Mutating a nanobody against a Rhizobium response regulator

The starting design is a nanobody (VHH) modeled against a response regulator from an unclassified Rhizobium, possibly a single domain of that protein.

Target sequence: MKLRVLIADESEAVRKIAADILGQMGYDCGQCATTLEALARSDAQMPDALIVDSAMTGALDLIRAVRSMRDGRRPLILYSLVKADLRCLMAGKTAGASDFLLKPFDRKVLAAAFSAIPSMEAVA

Starting nanobody: EVQLQASGGGLVQPGGSLRLSCAASGISLSSALTSWYRQAPGKQREVVATILRSGNTIYQDSVEGRFTISRDMAKNTVYLQMNSLKPEDTAVYFCNAFVYRGTPLEYWGQGTQVTVSS

Folding the sequences together gives this model.
Amino acid sequence: MKLRVLIADESEAVRKIAADILGQMGYDCGQCATTLEALARSDAQMPDALIVDSAMTGALDLIRAVRSMRDGRRPLILYSLVKADLRCLMAGKTAGASDFLLKPFDRKVLAAAFSAIPSMEAVA
Amino acid sequence: EVQLQASGGGLVQPGGSLRLSCAASGISLSSALTSWYRQAPGKQREVVATILRSGNTIYQDSVEGRFTISRDMAKNTVYLQMNSLKPEDTAVYFCNAFVYRGTPLEYWGQGTQVTVSS
């Protein structure tokens, strides 16, 4: 079974680009325009990875909430930054993010970030 | 067992340079976000520089242009090159590795003292 990724970003263009790249890498991607949508979908079925855009209202609260769920420490949570700002990075880390992406991100950046997830394609 | 061994601290005059090293064992730094923190007497520990798994670097405003974080994957070591040192850079410096292995994990090195004084 494919590993599941949720992409939480207000920008449809960013969500589509990320989903296209990750889909070509073999991931099953869901797109969420709001943190409430991402939270509800995570509560229903915990993803293997979650990308959260730092500019979203409630981005840090989403990360904290997912980490507080049953099985909530399992997902790779990537906090997406527009600006290289250590304060923003550290806030994401404290909230429970696993790693960070600087926008704009491309295939190379996403491949590097997702190399942290074990190759679990054979696990059903 | 994961260990981070920081070294390279010392006493330098203002305007001088030092290079800190942090050798890692038990993890590959290619899998970790690595940072240098510092703690001055009476102050909270603060992050100074971070190198992402992608290789992108991010600096605290007060050190940007003077400090450079880098890593050598063959030696599994992260560095902090500190140039144009000022008395306010005096602190104990700590390396930190933050890695995801099915769950987020964090490791700290021992501190190394940097003193910038006439």
């Amino acid at each position: 079974m494919k590993l599941r990724v949720l992409i939480a970003d207000e920008s449809e263009a960013v969500r589509k680009i990320a989903a296209d790249i990750l889909g070509q890498m073999g991931y099953d991607c869901g797109q969420c325009a709001t943190t409430l949508e991402a939270l509800a979908r995570s509560d229903a079925q915990m993803p293997d990875a979650l990308i959260v855009d730092s500019a979203m209202t409630g981005a840090l609260d989403l990360i904290r909430a997912v980490r507080s769920m049953r099985d909530g420490r399992r997902p790779l949570i990537l906090y997406s930054l527009v600006k290289a700002d250590l304060r923003c990075l550290m806030a994401g880390k404290t909230a429970g993010a696993s790693d960070f992406l600087l926008k704009p991100f491309d295939r190379k950046v996403l491949a590097a970030a997702f190399s942290a997830i074990p190759s679990m394609e054979a696990v059903a | 067992e994961v260990q981070l061994q920081a070294s390279g601290g010392g006493l330098v005059q203002p305007g001088g340079s030092l290079r800190l090293s942090c050798a890692a064992s038990g993890i590959s730094l290619s899998s970790a976000l690595t940072s240098w923190y510092r703690q001055a007497p009476g102050k909270q520990r603060e992050v100074v520089a971070t190198i992402l798994r992608s290789g992108n670097t991010i600096y605290q405003d007060s050190v940007e242009g003077r400090f450079t974080i880098s890593r050598d994957m063959a030696k599994n070591t992260v560095y902090l090159q500190m140039n144009s040192l000022k008395p306010e850079d005096t602190a104990v410096y700590f390396c930190n590795a933050f890695v995801y292995r099915g769950t987020p994990l964090e490791y700290w090195g021992q501190g190394t003292q940097v003193t910038v004084s006439s």

Numbering runs sequentially along each chain, with no antibody scheme. All structures and effects on binding are computed estimates, presumably reasonable but never measured.

The nanobody's CDR2 lays I58 against target A84, D85, L86 and L102, while its R53 forms a salt bridge with target D99. In CDR1, L33 rests on target F100, and framework residues Y37 and V47 cover target M90. In CDR3, F98 lies against target K93, A97 and S98, E106 pairs with target K93, and Y100 hydrogen-bonds to the target backbone at R74 and L76. Nanobody T103 and P104 meet target R73. This design is the first baseline, and every mutation is made in the nanobody.

Round 1 tries E106→Y, which seems to do nothing for predicted binding. The CDR3 glutamate's salt bridge to target K93 gives way to tyrosine packing on the same lysine. Nanobody Y37 and N96 lose their hydrogen bonds to that lysine, while Y100 gains one to target R67. Gains and losses may roughly cancel, and E106 stays.

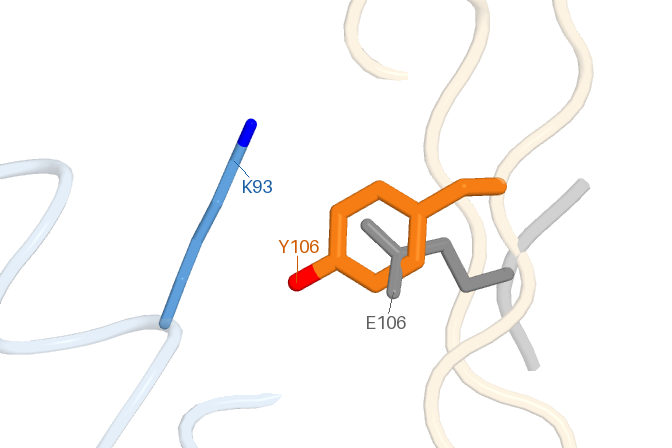
E106→Y beside target K93, with the old side chain in gray, the new one in orange and the target in blue. These views use one predicted model apiece and draw its polar contacts as dashes; the text goes by what most predictions agree on, which may be fewer bonds.

Round 2 makes N56→E + F98→Y, and the predicted interaction with the target benefits. In CDR2, E56 lies on target L102 as the asparagine did. Y98 keeps the ring's packing and adds a hydrogen bond to the backbone of target A97. That bond is a plausible contributor, but neither mutation is tested alone. Both enter the baseline.

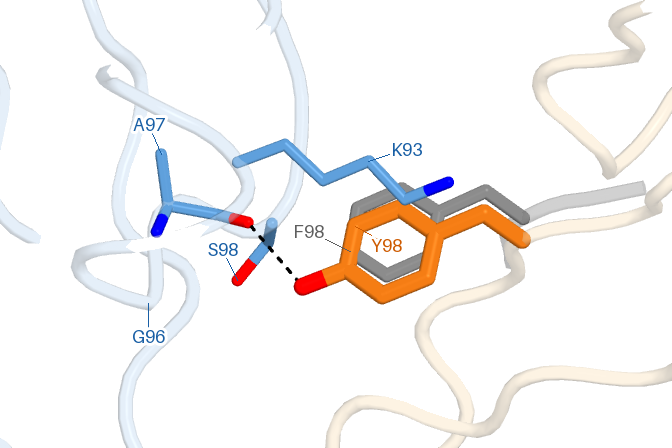
F98→Y with target K93, G96, A97 and S98.

When I58→Y is modeled in round 3, the complex is greatly stabilized. This CDR2 side chain still covers target A84, D85 and L86, and now reaches L89 in the helix. Nanobody T50 also settles onto target M90, and L52 moves from target L102 to F100. Fuller coverage of this largely hydrophobic patch probably explains the gain. Y58 is carried forward.

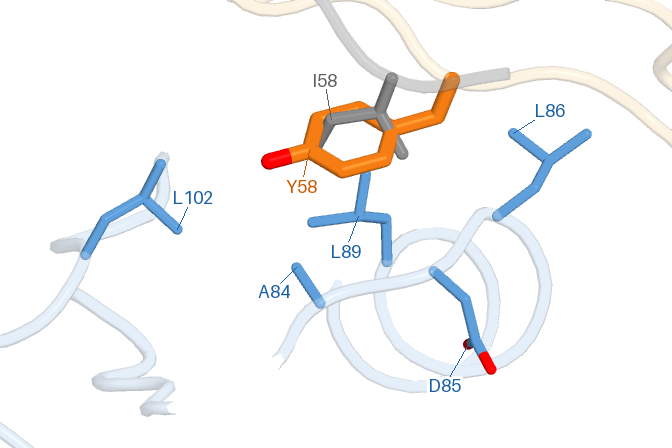
I58→Y among target A84, D85, L86, L89 and L102.

In round 4, Y98→F + G102→A seems to hurt predicted binding badly. F98 cannot make the hydroxyl's bond to target A97. Nanobody G102 only grazed target R73 and R74, and alanine finds no lasting contact, but its CDR3 neighbors Y100, T103 and P104 each lose some hold on the target. The loop may need glycine's flexibility, although the two mutations cannot be separated. Neither is kept.

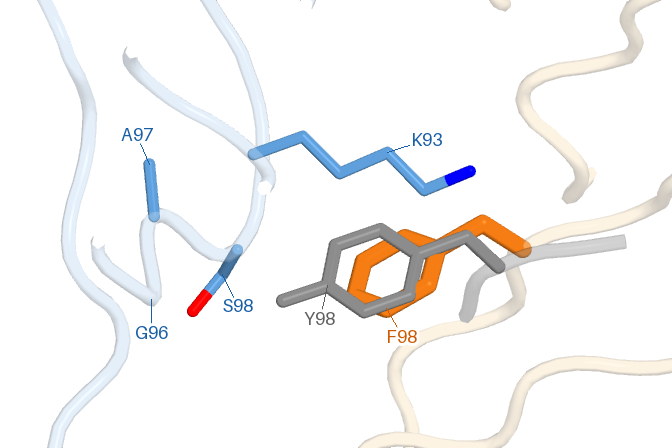
Y98→F next to target K93, G96, A97 and S98.

Round 5 introduces P104→Y, and the modeled interaction suffers severely. Tyrosine preserves proline's contacts with target R67 and R73 and even adds a hydrogen bond to R73, so the contacts do not explain the result. Proline's rigid backbone may help shape CDR3. The baseline keeps P104.

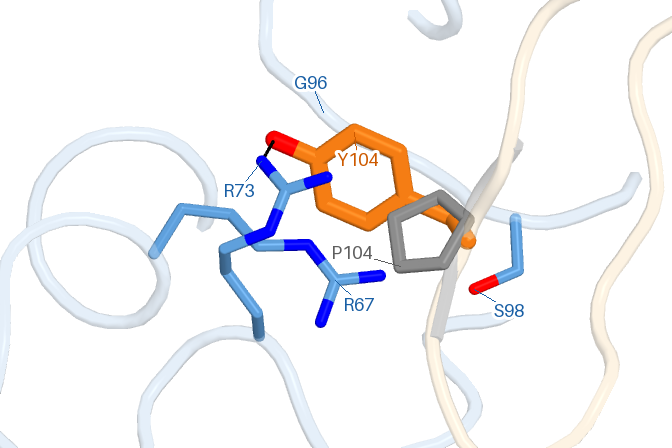
P104→Y with target R67, R73, G96 and S98.

When L33→T + Y100→D is modeled in round 6, the complex is strongly destabilized. The nanobody takes a different pose, with T33 against target A40, D43 and A44, and D100 hardly engaged. Leucine's packing on target F100 is gone, as are tyrosine's bonds to the backbone of target R74 and L76. Short polar residues presumably fail to replace one or both anchors. The pair is dropped.

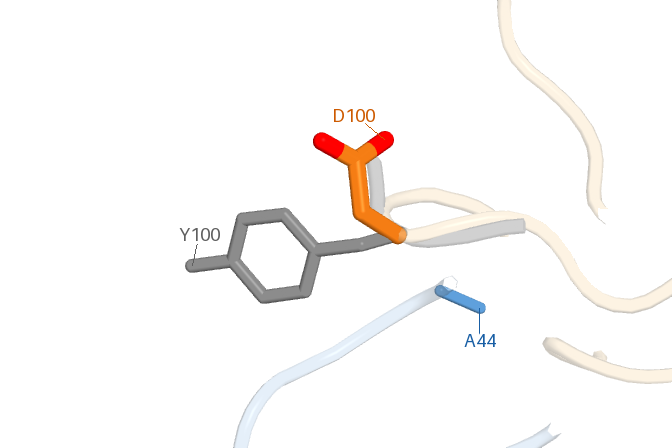
Y100→D near target A44, with the old binder laid onto the new pose.

Round 7 tests Y58→W + Y100→L, which appears to hurt a great deal in the prediction. The pose shifts. W58 keeps tyrosine's partners and adds target L81 and L102, but L100 touches only target S98 and A116, giving up the stretch from R74 to L76. Nanobody R53 also loses hydrogen bonds. The extra packing may be unable to offset these losses, and the baseline stands.

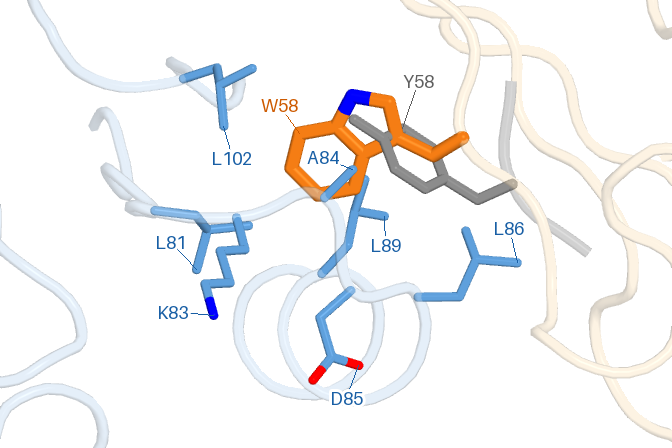
Y58→W among target L81, A84, D85, L86, L89 and L102.

With S31→D + Y98→L in round 8, the predicted interaction is essentially unaffected. CDR1 position 31 has no stable target contact in either form. L98 still lies against target K93 and S98 but loses the bond to A97, which suggests that this bond is dispensable and cannot alone explain round 4. Neither mutation is adopted.

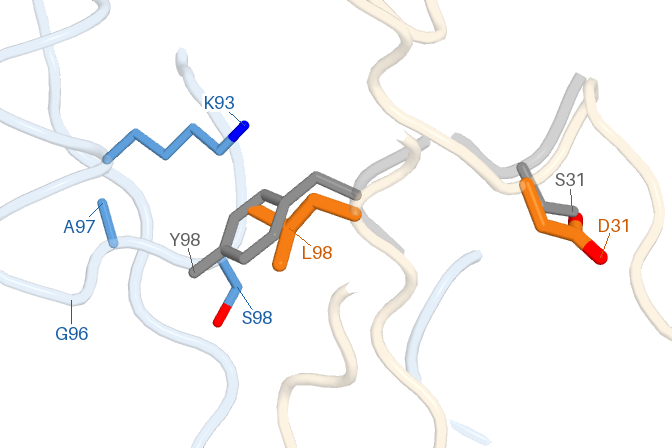
Y98→L and S31→D, shown with target K93, G96, A97 and S98.

When A32→G + L33→M is modeled in round 9, the complex is stabilized. Position 32 stays out of steady contact, M33 takes over leucine's place on target F100, and nanobody R53 gains packing against target D99. These small differences say little about the cause, though a more flexible CDR1 might seat more comfortably. Both mutations join the baseline.

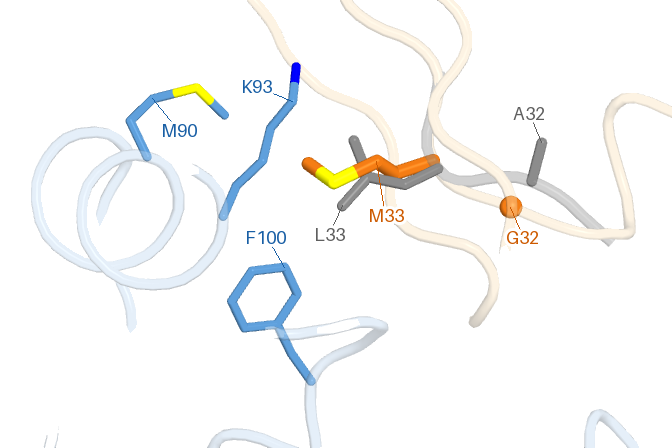
L33→M and A32→G, shown with target M90, K93 and F100.

In round 10, T103→S seems to make no real difference to predicted binding. The CDR3 threonine's hydrogen bond to target R73 becomes a simple packing contact, and nanobody T50 slips off target M90. Neither lost contact looks critical here. T103 remains.

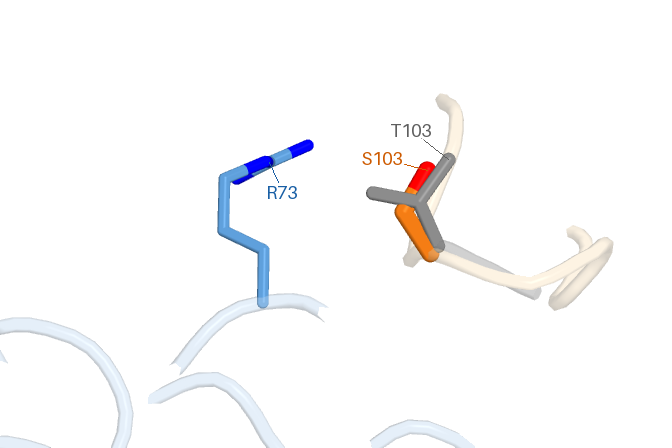
T103→S beside target R73.

Round 11 combines Y58→L + Y98→L, and the computed interaction is about unchanged. L58 covers the same target residues as tyrosine, including L89, so an aromatic ring is apparently optional there. L98 retains only target K93, while nanobody M33 spreads onto target L89 and K93, perhaps compensating. The baseline keeps both tyrosines.

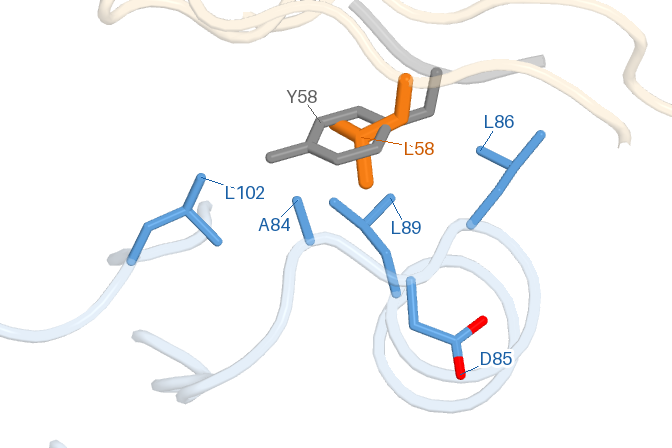
Y58→L among target A84, D85, L86, L89 and L102.

When T50→I + Y58→W is modeled in round 12, the complex is sharply destabilized. Position 50 in CDR2 moves from target M90 to L89, while W58 holds only target L86, losing A84, D85 and L89. Two enlarged side chains may be crowding the same patch, since tryptophan covered it well alongside T50 in round 7. Both are discarded.

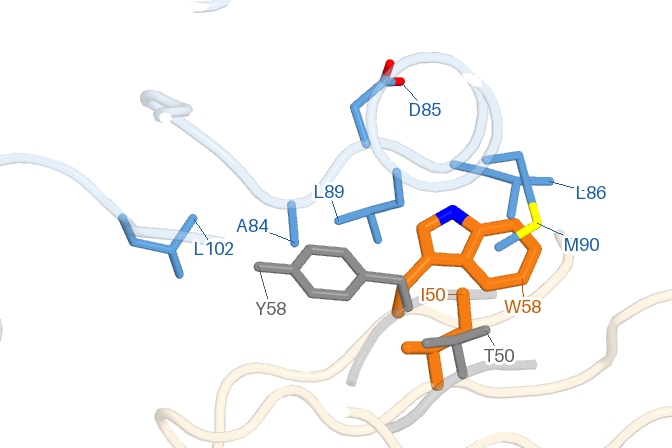
Y58→W and T50→I with target A84, D85, L86, L89, M90 and L102.

Round 13 tries T103→I, which seems neither to help nor to hurt in the model. Isoleucine lies against target R73 without threonine's hydrogen bond. As with serine, contact with the arginine appears to be enough. The baseline is unchanged.

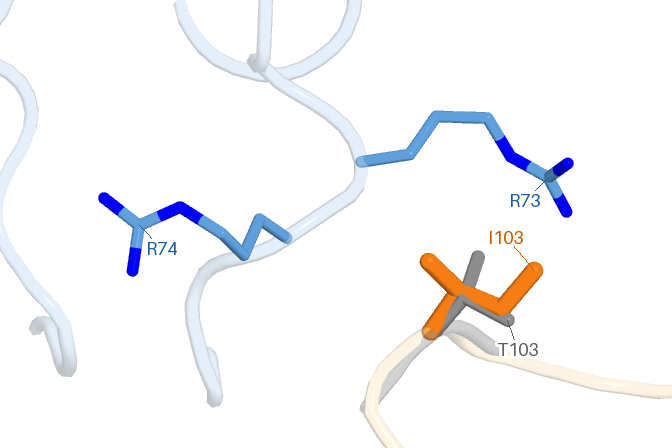
T103→I beside target R73 and R74.

With L52→F + Y59→N in round 14, the predicted interaction suffers heavily. The nanobody adopts another pose, in which position 52 leaves target L89 and F100 for L39, D43, A65 and M69. Nanobody Y59 only brushed target L86, and N59 has no lasting partner. Phenylalanine may be too bulky for the original site, or Y59 may support the shape of CDR2. Neither mutation is kept.

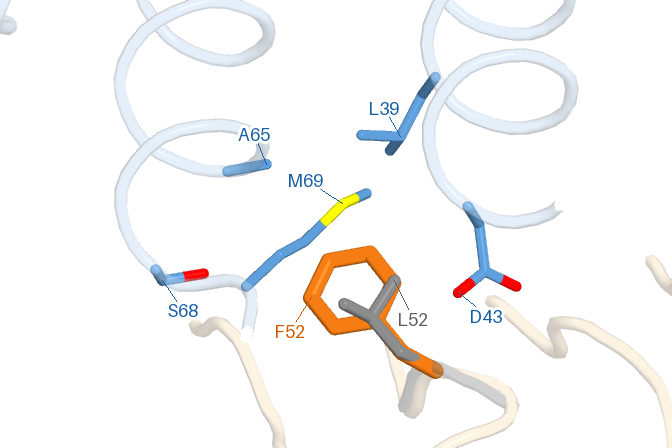
L52→F with target L39, D43, A65, S68 and M69, the old binder overlaid on the new pose.

When R53→Y + T103→D is modeled in round 15, the complex is destabilized. Y53 packs against target D99, F100 and A112 and bonds to the F100 backbone, but arginine's salt bridge to target D99 and its bonds to A112 and S115 disappear. D103 gains a salt bridge to target R73. Since position 103 has tolerated other changes, losing R53 is the likelier cause. The pair is set aside.

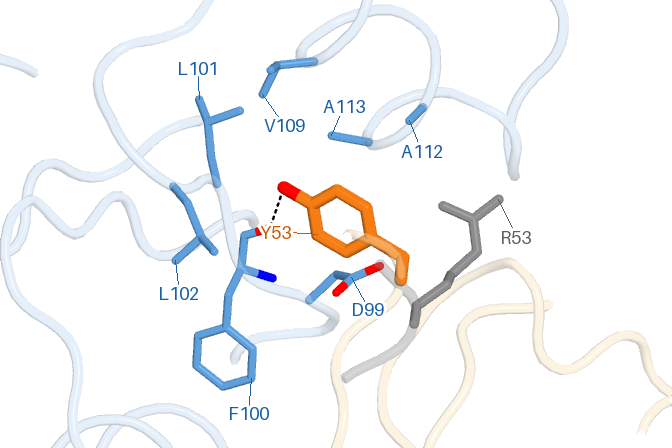
R53→Y with target D99, F100, L102, V109, A112 and A113.

In round 16, R53→Y + P104→Q seems to do major harm to predicted binding. Y53 bonds to target S115 this time, but again offers no charge to target D99. Q104 adds a hydrogen bond to target S98, while nanobody Y100 loses its contact there and its bond to target L76. This fits a structural role for proline, though either mutation could contribute. The baseline holds.

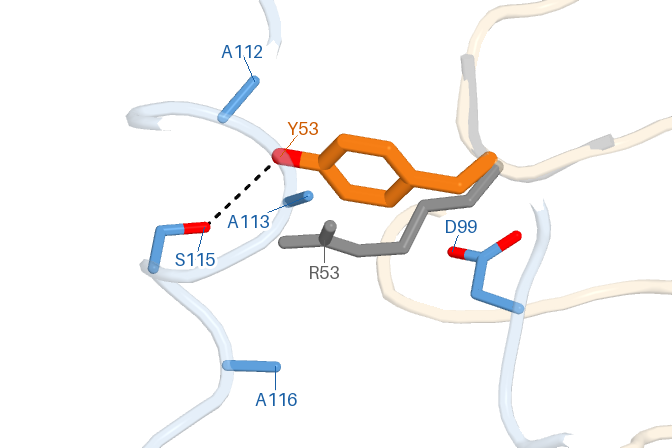
R53→Y with target D99, A112, A113, S115 and A116.

Round 17 restores two starting residues with Y58→I + Y98→F, and the modeled interaction suffers. I58 falls short of target L89, and F98 trades the bond to target A97 for broader packing. Together with rounds 3 and 11, this suggests that reach matters at position 58: tyrosine and leucine extend to target L89, whereas isoleucine, branched nearer the backbone, does not. Both tyrosines stay.

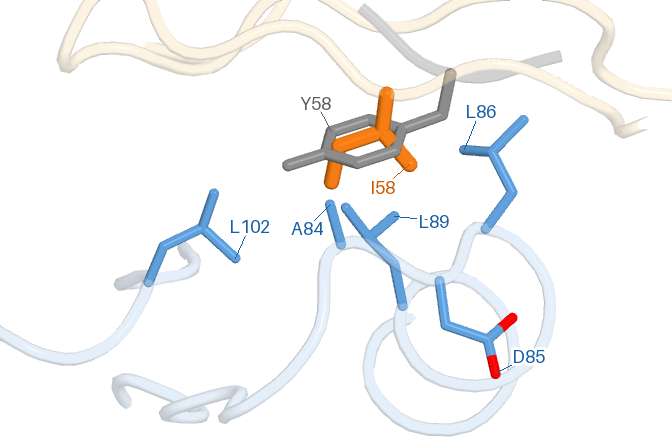
Y58→I among target A84, D85, L86, L89 and L102.

When R53→P + Y100→S is modeled in round 18, the complex is greatly destabilized. P53 scarcely reaches target D99 and makes none of arginine's polar contacts. S100 touches only target S98, leaving the target backbone at R74 and L76 without its bonds. Weakening CDR2 and CDR3 together probably accounts for the large loss. Neither mutation is retained.

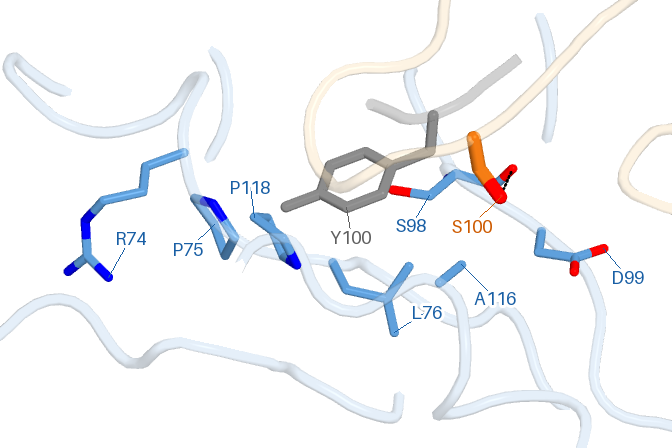
Y100→S with target R74, P75, L76, S98, D99 and A116.

The best design overall is the baseline set in round 9, carrying A32→G + L33→M + N56→E + I58→Y + F98→Y. It is predicted to bind far better than the start, and its interface is modeled with confidence.

Final nanobody: EVQLQASGGGLVQPGGSLRLSCAASGISLSSGMTSWYRQAPGKQREVVATILRSGETYYQDSVEGRFTISRDMAKNTVYLQMNSLKPEDTAVYFCNAYVYRGTPLEYWGQGTQVTVSS

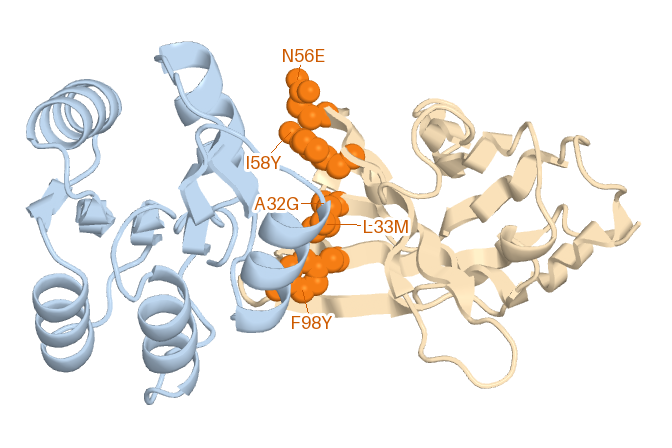
The whole final complex, with the target in pale blue, the binder in pale orange and the side chains that differ from the start as orange spheres.

For this target, the predictions favor a binder that covers the hydrophobic surface at target L86, L89, M90 and F100 and holds the surrounding polar groups. Nanobody M33, V47, T50, L52 and Y58 supply the cover. Position 58 gives the clearest lesson, favoring a side chain that reaches target L89. Tyrosine brings a large predicted gain on its own, and leucine appears to substitute.

The favored polar anchors are arginine at nanobody position 53, pairing with target D99 and bonding to A112 and S115, and tyrosine at 100, bonding to the target backbone at R74 and L76. Every design replacing either fares worse, though always with a second mutation present. Nanobody Y37, N96 and E106 surround target K93, but tyrosine serves about as well at 106. Position 98 does well with tyrosine and tolerates leucine, while 103 accepts threonine, serine or isoleucine.

The predictions also favor keeping nanobody P104, and possibly G102, perhaps for the shape of CDR3. On the evidence of paired mutations, they argue against extra bulk at 50 or 52, tryptophan at 58, phenylalanine at 98, an uncharged residue at 53 and a shorter side chain at 100. Added contacts are not expected to help when they cost an anchor.